# Swapping side chains on a thioredoxin minibinder

The starting design was a 66-residue minibinder against thioredoxin, with three helices and an extended tail.

Target sequence: MSAVIEYNEDNYSNFEWFEGFAVIRFYANWCAPCVQNFPVFEQLAAHYATVKPEIKFGKINVDQSPILTLRYNVYGLPSTLIFKNGQIIQRIAGVKSLNEMKSIVDSMN

Starting binder: QSADERFFEALVEFLKEQGAIEDSEEFEFSPEGGAELFDRLLSRVGERASRLVKEFFRENMVEVEQ

Modelled complex:
């Protein structure tokens, strides 16, 4: 069972109004680095499901939710946005290693 | 002018050419600019706007590795 929630224009309030941290990956099926890196993102989410389950992990398909993608000014893929209490506190362009992503998430307060 | 700003401006121009927004409307690239355009596009033109933006993204979004 995936720890990564699919968000779209119907349910994005579930992370945007969330009091806490949300880590949201933007992707498309035509985006080769997105597809290649998605297992790493799943591993990241699975790790925090055991050690900090209060952190929400999600993904947004830009083909299915282009207007939502525009809402967050995402123009390159993959992108990972970190929200704290609904505010973007970090934008991560491109692919990062699992350990790099863990360092970023571990540094969040 | 950044690549993201050029992308945003090109999207706005494309939407004007398609009639999804009026030629007189102005949207500036900013952290808030995407939200304003989002609100405008969801008002009365949701599915058409969604299709147009999806097509524009497929033609113009960059893939970022590393």
């Amino acid at each position: 069972m995936s720890a990564v929630i699919e968000y779209n224009e119907d349910n994005y309030s579930n992370f945007e109004w969330f009091e806490g941290f949300a880590v949201i990956r933007f992707y498309a099926n035509w985006c080769a680095p997105c597809v290649q890196n998605f297992p790493v993102f799943e591993q990241l989410a699975a790790h925090y499901a055991t050690v900090k389950p209060e952190i929400k992990f999600g993904k947004i398909n830009v083909d299915q939710s282009p207007i939502l993608t525009l809402r967050y000014n995402v123009y390159g893929l993959p992108s990972t946005l970190i929200f704290k209490n609904g505010q973007i506190i970090q934008r991560i362009a491109g692919v990062k290693s699992l350990n790099e992503m863990k360092s970023i998430v571990d540094s969040m307060n | 002018q950044s690549a993201d700003e050029r992308f945003f401006e090109a999207l706005v121009e494309f939407l004007k050419e398609q009639g999804a927004i009026e030629d007189s409307e102005e949207f500036e690239f900013s952290p808030e600019g995407g939200a304003e355009l989002f609100d405008r596009l969801l008002s009365r033109v949701g599915e058409r706007a969604s299709r147009l933006v999806k097509e524009f993204f497929r033609e113009n979004m960059v893939e970022v590795e590393q």

Every structure and effect on binding described here was computed, so each is a plausible estimate and none is a measurement.

The binder's helices gathered around the target helix running from Pro66 to Arg71. Binder Phe38, Leu41, Leu42 and Val53 surrounded target Ile67, while binder Leu11, Leu37 and Phe57 met target Leu70. Asp4 and Phe7, in the binder's first helix, lay against target Tyr75. In the binder's tail, Val62 and Val64 made backbone hydrogen bonds with target Leu77.

Each mutant was built on the baseline, meaning the best design up to that point, and compared with it.

## 1. D4R+R58E+M61F

Binder Asp4 had touched target Tyr75. Arg58, in the binder's third helix, had rested on target Trp30 and formed a salt bridge with Asp63, and tail residue Met61 had met target Tyr75 and Leu77.

The mutant ranked worse and could not be placed reliably on the target. Glutamate may have been repelled by target Asp63, but the three swaps were not separated.

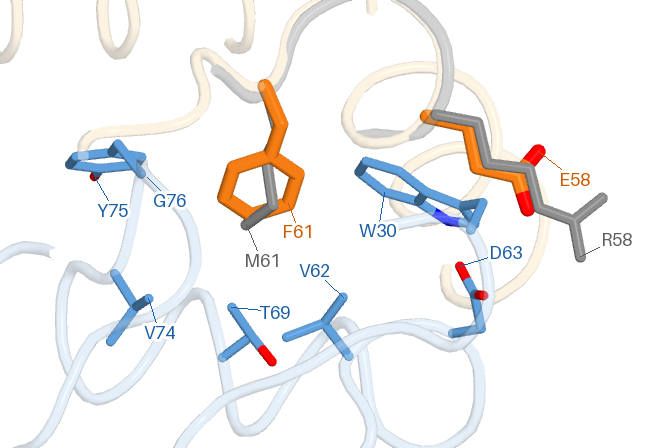
M61F and R58E near target Trp30, Asp63 and Tyr75, with old side chains in gray, new ones in orange and target residues in blue. The close-ups each come from a single predicted structure, whose polar contacts are dashed; only those that persist from model to model count as bonds in the text.

## 2. V64L

In the binder's tail, Val64 had touched target Gly76, Ala93 and Gly94 while pairing with the backbone of Leu77.

Computed binding went up, and V64L entered the baseline. Leucine kept those contacts and also packed against target Leu77, although binder Leu42 lost touch with target Ile67. The longer nonpolar side chain probably filled this patch more fully.

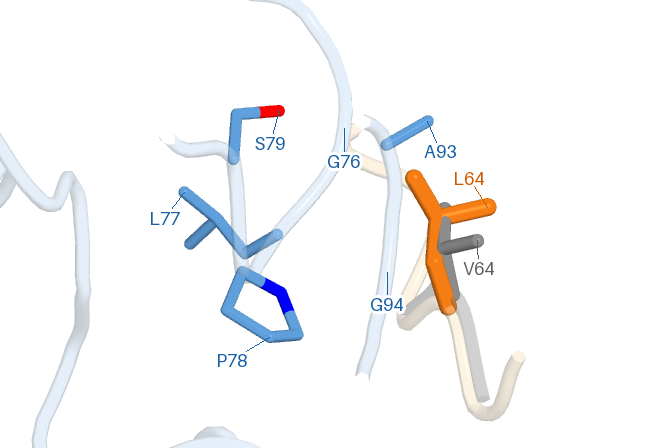
V64L among target Gly76, Leu77, Ala93 and Gly94.

## 3. L41A

Leu41, in the binder's second helix, had leaned on target Ile67.

The ranking hardly moved, and leucine stayed. Alanine made no consistent target contact, while other contacts came and went: binder Phe38, for example, gained target Pro66 and lost Leu68. This resettling may have offset the missing bulk.

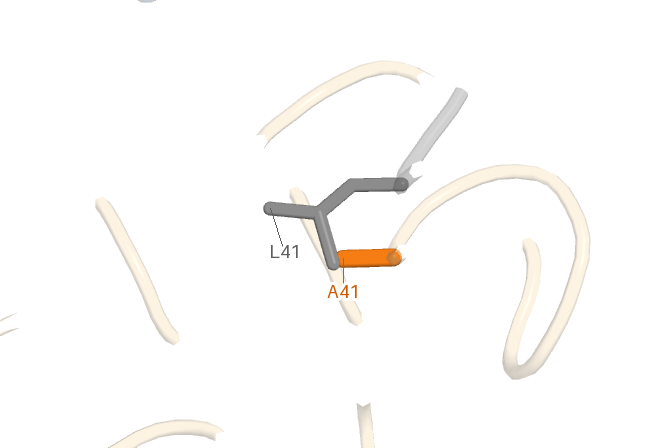
L41A with the old binder overlaid on the new pose and no target residue near enough to draw.

## 4. P31Q+G34E

Both swaps fell early in the binder's second helix, where Pro31 had grazed target Asn73 and Gly34 had hydrogen-bonded to it through the backbone.

Computed binding fell sharply, leaving no dependable pose. Proline often suits the start of a helix and glycine allows close approach, so either replacement could have disturbed this corner.

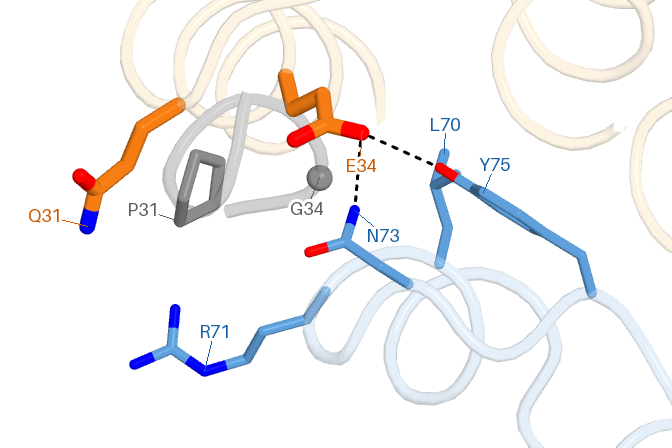
P31Q and G34E beside target Leu70, Arg71, Asn73 and Tyr75.

## 5. V53M

From the binder's third helix, Val53 had pressed against target Pro66 and Ile67.

Methionine ranked worse, and the binder's placement became uncertain. Since both side chains are nonpolar, shape was the likelier problem: a long, flexible chain may not have fitted where compact valine did.

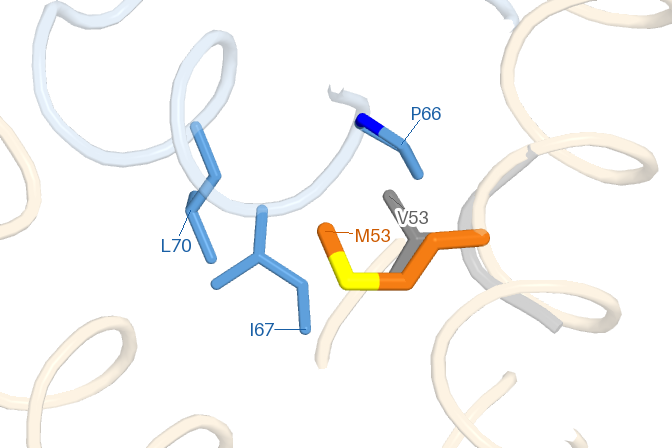
V53M facing target Pro66, Ile67 and Leu70.

## 6. A35Q+V62H

Binder Ala35, in the second helix, had brushed target Arg71. In the tail, binder Val62 had paired its backbone with those of target Tyr75 and Leu77.

This mutant ranked far worse and gave no trustworthy arrangement. Glutamine might have crowded the helix contact, or histidine might have unsettled the tail.

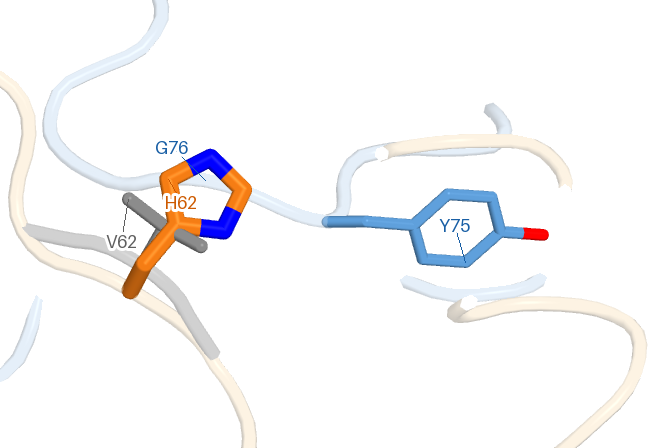
V62H next to target Tyr75 and Gly76.

## 7. V53E

This swap returned to binder Val53 and its contact with target Pro66 and Ile67.

Computed binding dropped steeply, and no clear pose emerged. Burying a charge against nonpolar side chains is costly, which could explain why glutamate fared even worse than methionine. Both results suggested a preference for a compact, nonpolar residue.

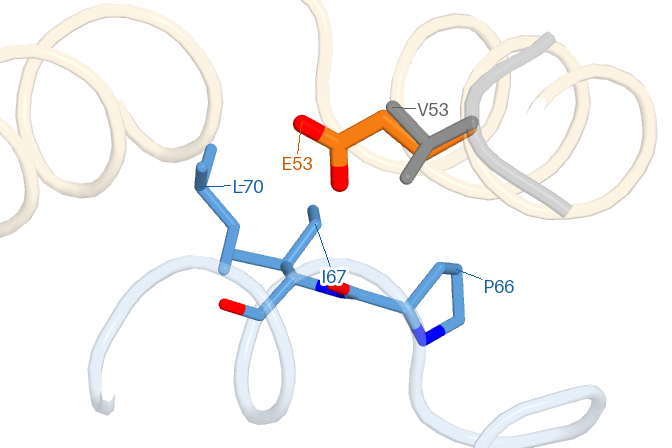
V53E facing target Pro66, Ile67 and Leu70.

## 8. L41M

Binder Leu41, still lying against target Ile67, became methionine.

The mutant ranked worse, with its position on the target unresolved. Because alanine had been tolerated, lost leucine packing seemed an insufficient explanation. Methionine's longer reach may have been harder to accommodate than a gap.

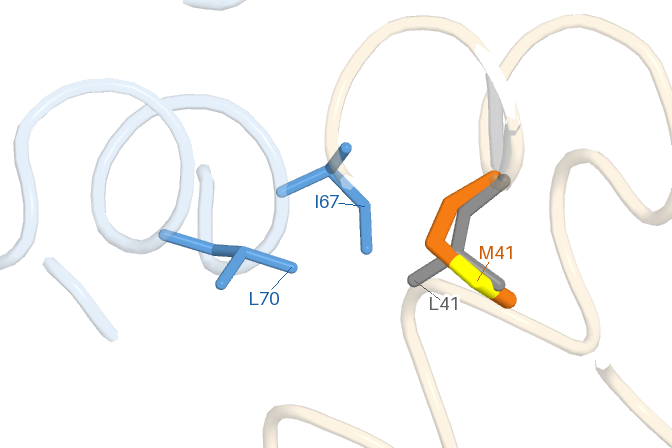
L41M beside target Ile67 and Leu70.

## 9. F38H

Phe38, in the binder's second helix, had sat among target Tyr12, Ile67, Leu68 and Arg71.

Histidine ranked better and was carried forward. It still packed against target Tyr12, Ile67 and Arg71, and it added hydrogen bonds to Glu9 and Arg71. This site combines nonpolar surface with charged groups, so a flat ring with polar nitrogens plausibly served both.

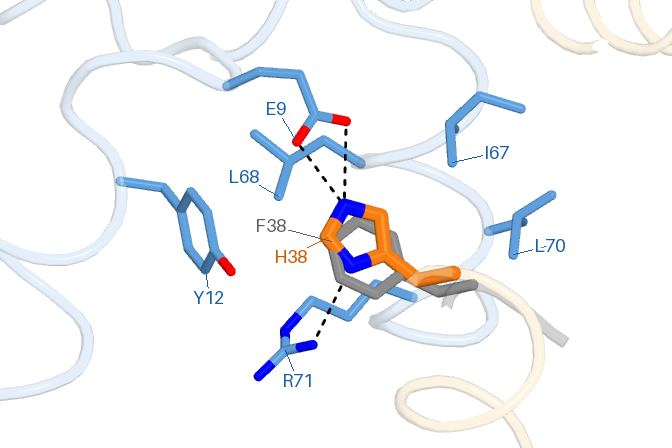
F38H surrounded by target Glu9, Tyr12, Ile67 and Arg71.

## 10. F8S+R58K

Phe8, in the binder's first helix, had only skimmed target Asn73, while binder Arg58 had rested on target Trp30.

Computed binding went down. Serine and lysine kept the same partners, so the contacts did not explain the decline. Losing the phenylalanine ring could have loosened the binder's own fold.

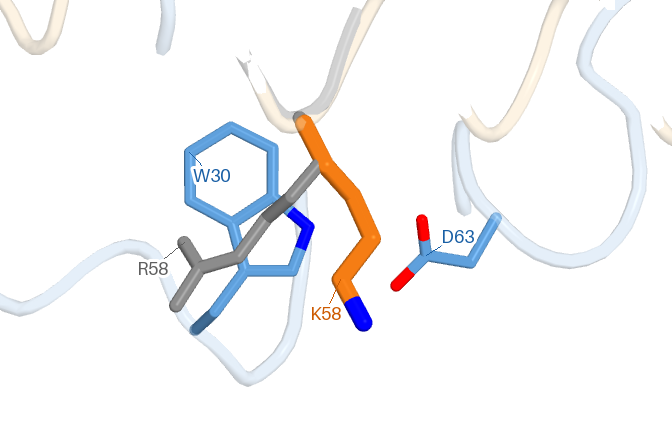
R58K near target Trp30 and Asp63.

## 11. S50A+K54R

These positions lay one turn apart in the binder's third helix. Ser50 had lightly touched target Pro66 and Ile67, and binder Lys54 had lain against target Asp63 and Pro66.

Computed binding rose markedly, and both swaps joined the baseline. Alanine settled against target Ile67, which binder Val53 no longer touched. Arginine kept lysine's contacts and added a hydrogen bond to the backbone of target Asp63. Better nonpolar packing and the new bond may both have helped, in unknown shares.

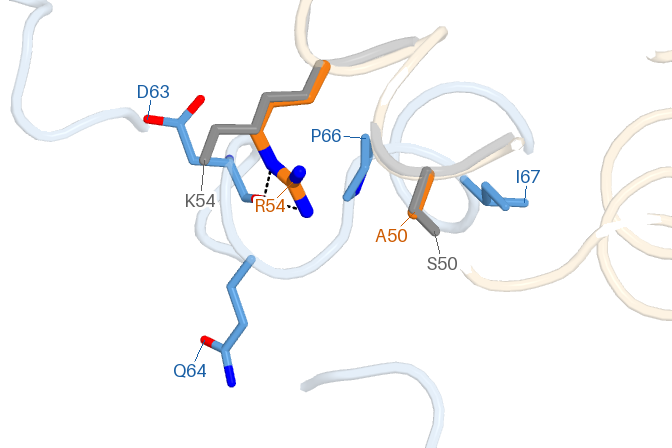
S50A and K54R alongside target Asp63, Pro66 and Ile67.

## 12. E65S

Near the tip of the binder's tail, Glu65 had touched target Pro33.

The mutant ranked about the same and was not kept. Serine made only glancing contact with target Pro33 and Val95, suggesting that little depended on glutamate's length or charge.

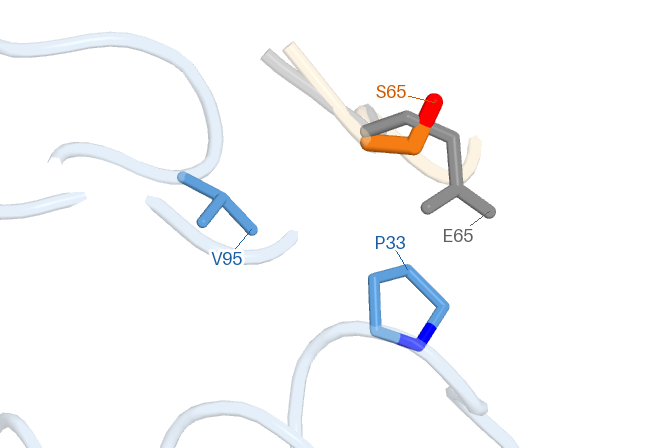
E65S near target Pro33 and Val95.

## 13. F7S+L42M

Binder Phe7 had rested on target Tyr75. Leu42, in the binder's second helix, had by now come to touch target Glu9 and Ile67.

The pair ranked better and became part of the baseline. Both new residues kept the old partners. Elsewhere, binder Leu11 reached target Tyr75 and binder Met61 reached target Val74 and Gly76, while binder Glu63 left target Cys31. The gain may have come from this repacking, but neither swap was tested alone.

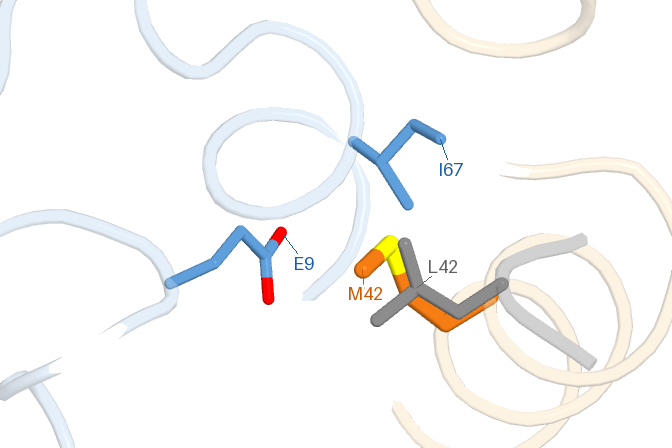
L42M beside target Glu9 and Ile67.

## 14. F29E

Phe29, in the loop before the binder's second helix, had lain against target Asn73.

Computed binding went down a long way, and the baseline stood. Glutamate scarcely reached target Asn73, and binder Asp4 lost its contact with target Tyr75. In this background, the swap apparently gave up ring packing without finding a polar partner.

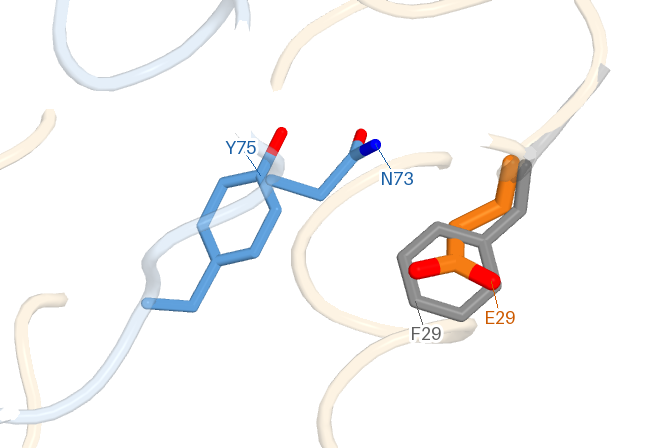
F29E near target Asn73 and Tyr75.

## 15. S7F+F29E+G46P

Binder Ser7 had touched target Tyr75, and binder Phe29 had touched target Asn73. Gly46, in the binder's third helix, had just brushed target Ile67.

This mutant ranked better, so all three swaps were kept. Restored Phe7 met target Tyr75, and binder Glu29 now packed against that tyrosine and hydrogen-bonded to it, while binder Leu11 and Phe57 lost contact with it. Binder Pro46 remained at the fringe, and binder Ala50 gained target Pro66.

F29E alone had ranked far worse, so context mattered. Phe7 may have positioned the tyrosine for glutamate, or proline may have adjusted the third helix.

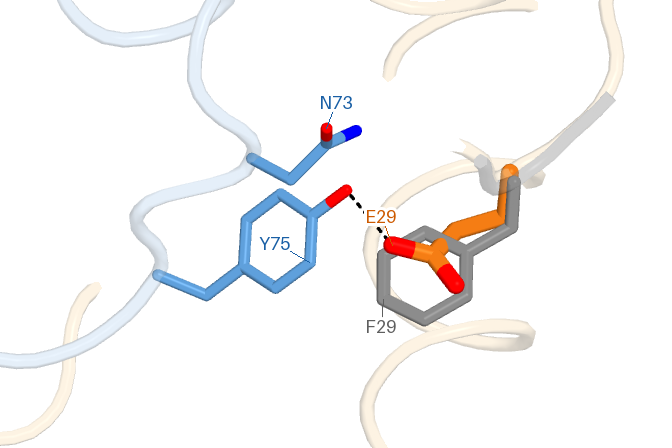
F29E, as part of the triple mutant, with target Asn73 and Tyr75.

## 16. V62F

Binder Val62 had engaged target Tyr75 and Leu77 through backbone hydrogen bonds.

Computed binding was essentially unchanged, and valine remained. Phenylalanine preserved the bonds and added packing against target Tyr75 and Gly76, but binder Glu63 lost target Trp30 and binder Leu64 lost target Gly94. Gains and losses perhaps cancelled. Bulk at this position was therefore unlikely, by itself, to explain the A35Q+V62H result.

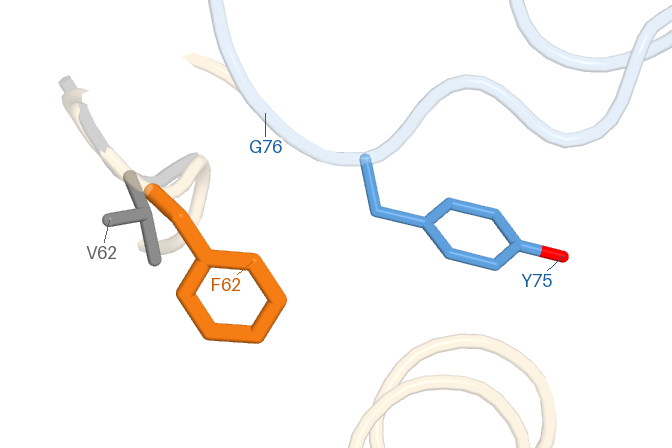
V62F next to target Tyr75 and Gly76.

## 17. G34S+H38Y+R54K

Binder Gly34 had grazed target Leu70, Arg71 and Asn73. Binder His38 had hydrogen-bonded to target Glu9 and Arg71, and binder Arg54 to the backbone of target Asp63.

The combination ranked worse. Serine gained hydrogen bonds to target Asn73 and the Arg71 backbone, but tyrosine and lysine lost the bonds their predecessors had made. A salt bridge from binder Asp39 to target Arg71 also disappeared. Those losses probably outweighed the additions.

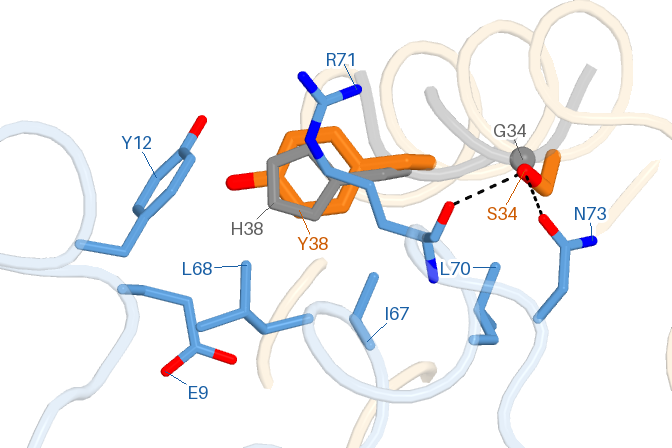
G34S and H38Y among target Glu9, Ile67, Arg71 and Asn73.

## 18. F8Y

In this baseline, binder Phe8 had packed against target Tyr75.

Adding a hydroxyl sent computed binding down. The ring still touched target Tyr75, but binder Glu29 lost both its packing and its hydrogen bond there. The swap may thus have acted indirectly, by displacing a neighbor.

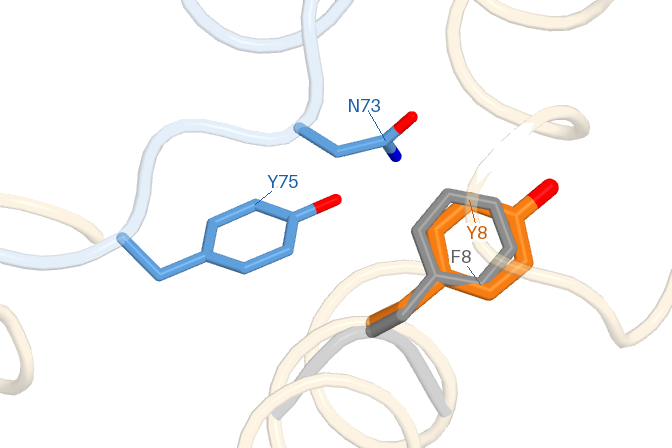
F8Y beside target Asn73 and Tyr75.

## 19. F8N+R54K+M61G

Binder Phe8 had rested on target Tyr75, binder Arg54 on target Asp63 and Pro66, and binder Met61 on target Val74, Tyr75 and Leu77.

The mutant ranked far worse, and its pose was too uncertain to interpret. Removing two nonpolar side chains around target Tyr75, together with arginine's hydrogen bond, plausibly weakened several parts of the modelled interface at once.

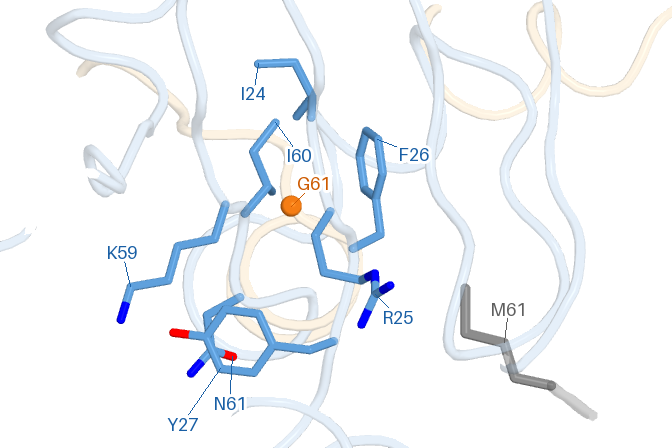
M61G with the mutant overlaid on the earlier design's pose, drawn with target residues including Phe26, Tyr27 and Ile60.

## The final design and what the target favors

The best design was mutant 15, which ranked far better than the start and had a confidently predicted interface. It carried F29E+F38H+L42M+G46P+S50A+K54R+V64L, with position 7 back at phenylalanine.

Final binder: QSADERFFEALVEFLKEQGAIEDSEEFEESPEGGAELHDRLMSRVPERAARLVREFFRENMVELEQ

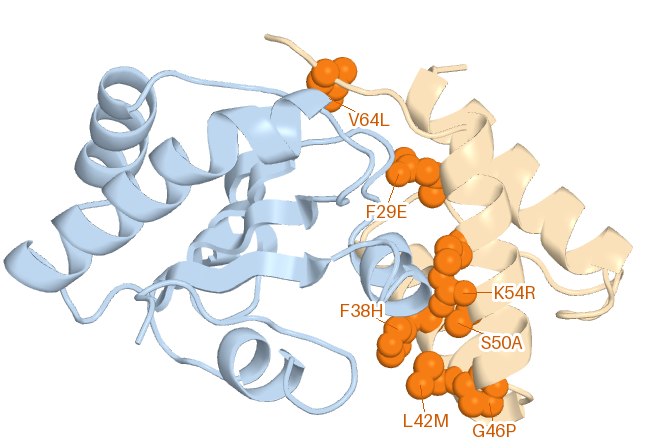
The final complex, with the target in pale blue, the binder in pale orange and side chains that differ from the start as orange spheres.

The predictions favored close-fitting nonpolar cover over target Pro66, Ile67 and Leu70, supplied by binder Leu11, Leu37, Leu41, Met42, Ala50, Val53 and Phe57. Around that patch they favored side chains that both packed and hydrogen-bonded. The clearest case was binder His38 between target Glu9 and Arg71. Binder Arg54 at the backbone of target Asp63 fitted the pattern, though it was only ever changed alongside other residues.

At target Tyr75, the preferred arrangement was binder Phe7 and Phe8 with Glu29, whose swap ranked well only in company with S7F and G46P. In the binder's tail, the predictions favored backbone pairing at positions 62 and 64, with nonpolar Met61 and Leu64 against target Leu77. Binder positions 62 and 65 allowed some side-chain variety.

They argued against long or charged side chains at binder position 53, methionine at 41, tyrosine at 8, and replacing Pro31 and Gly34 together with larger polar residues.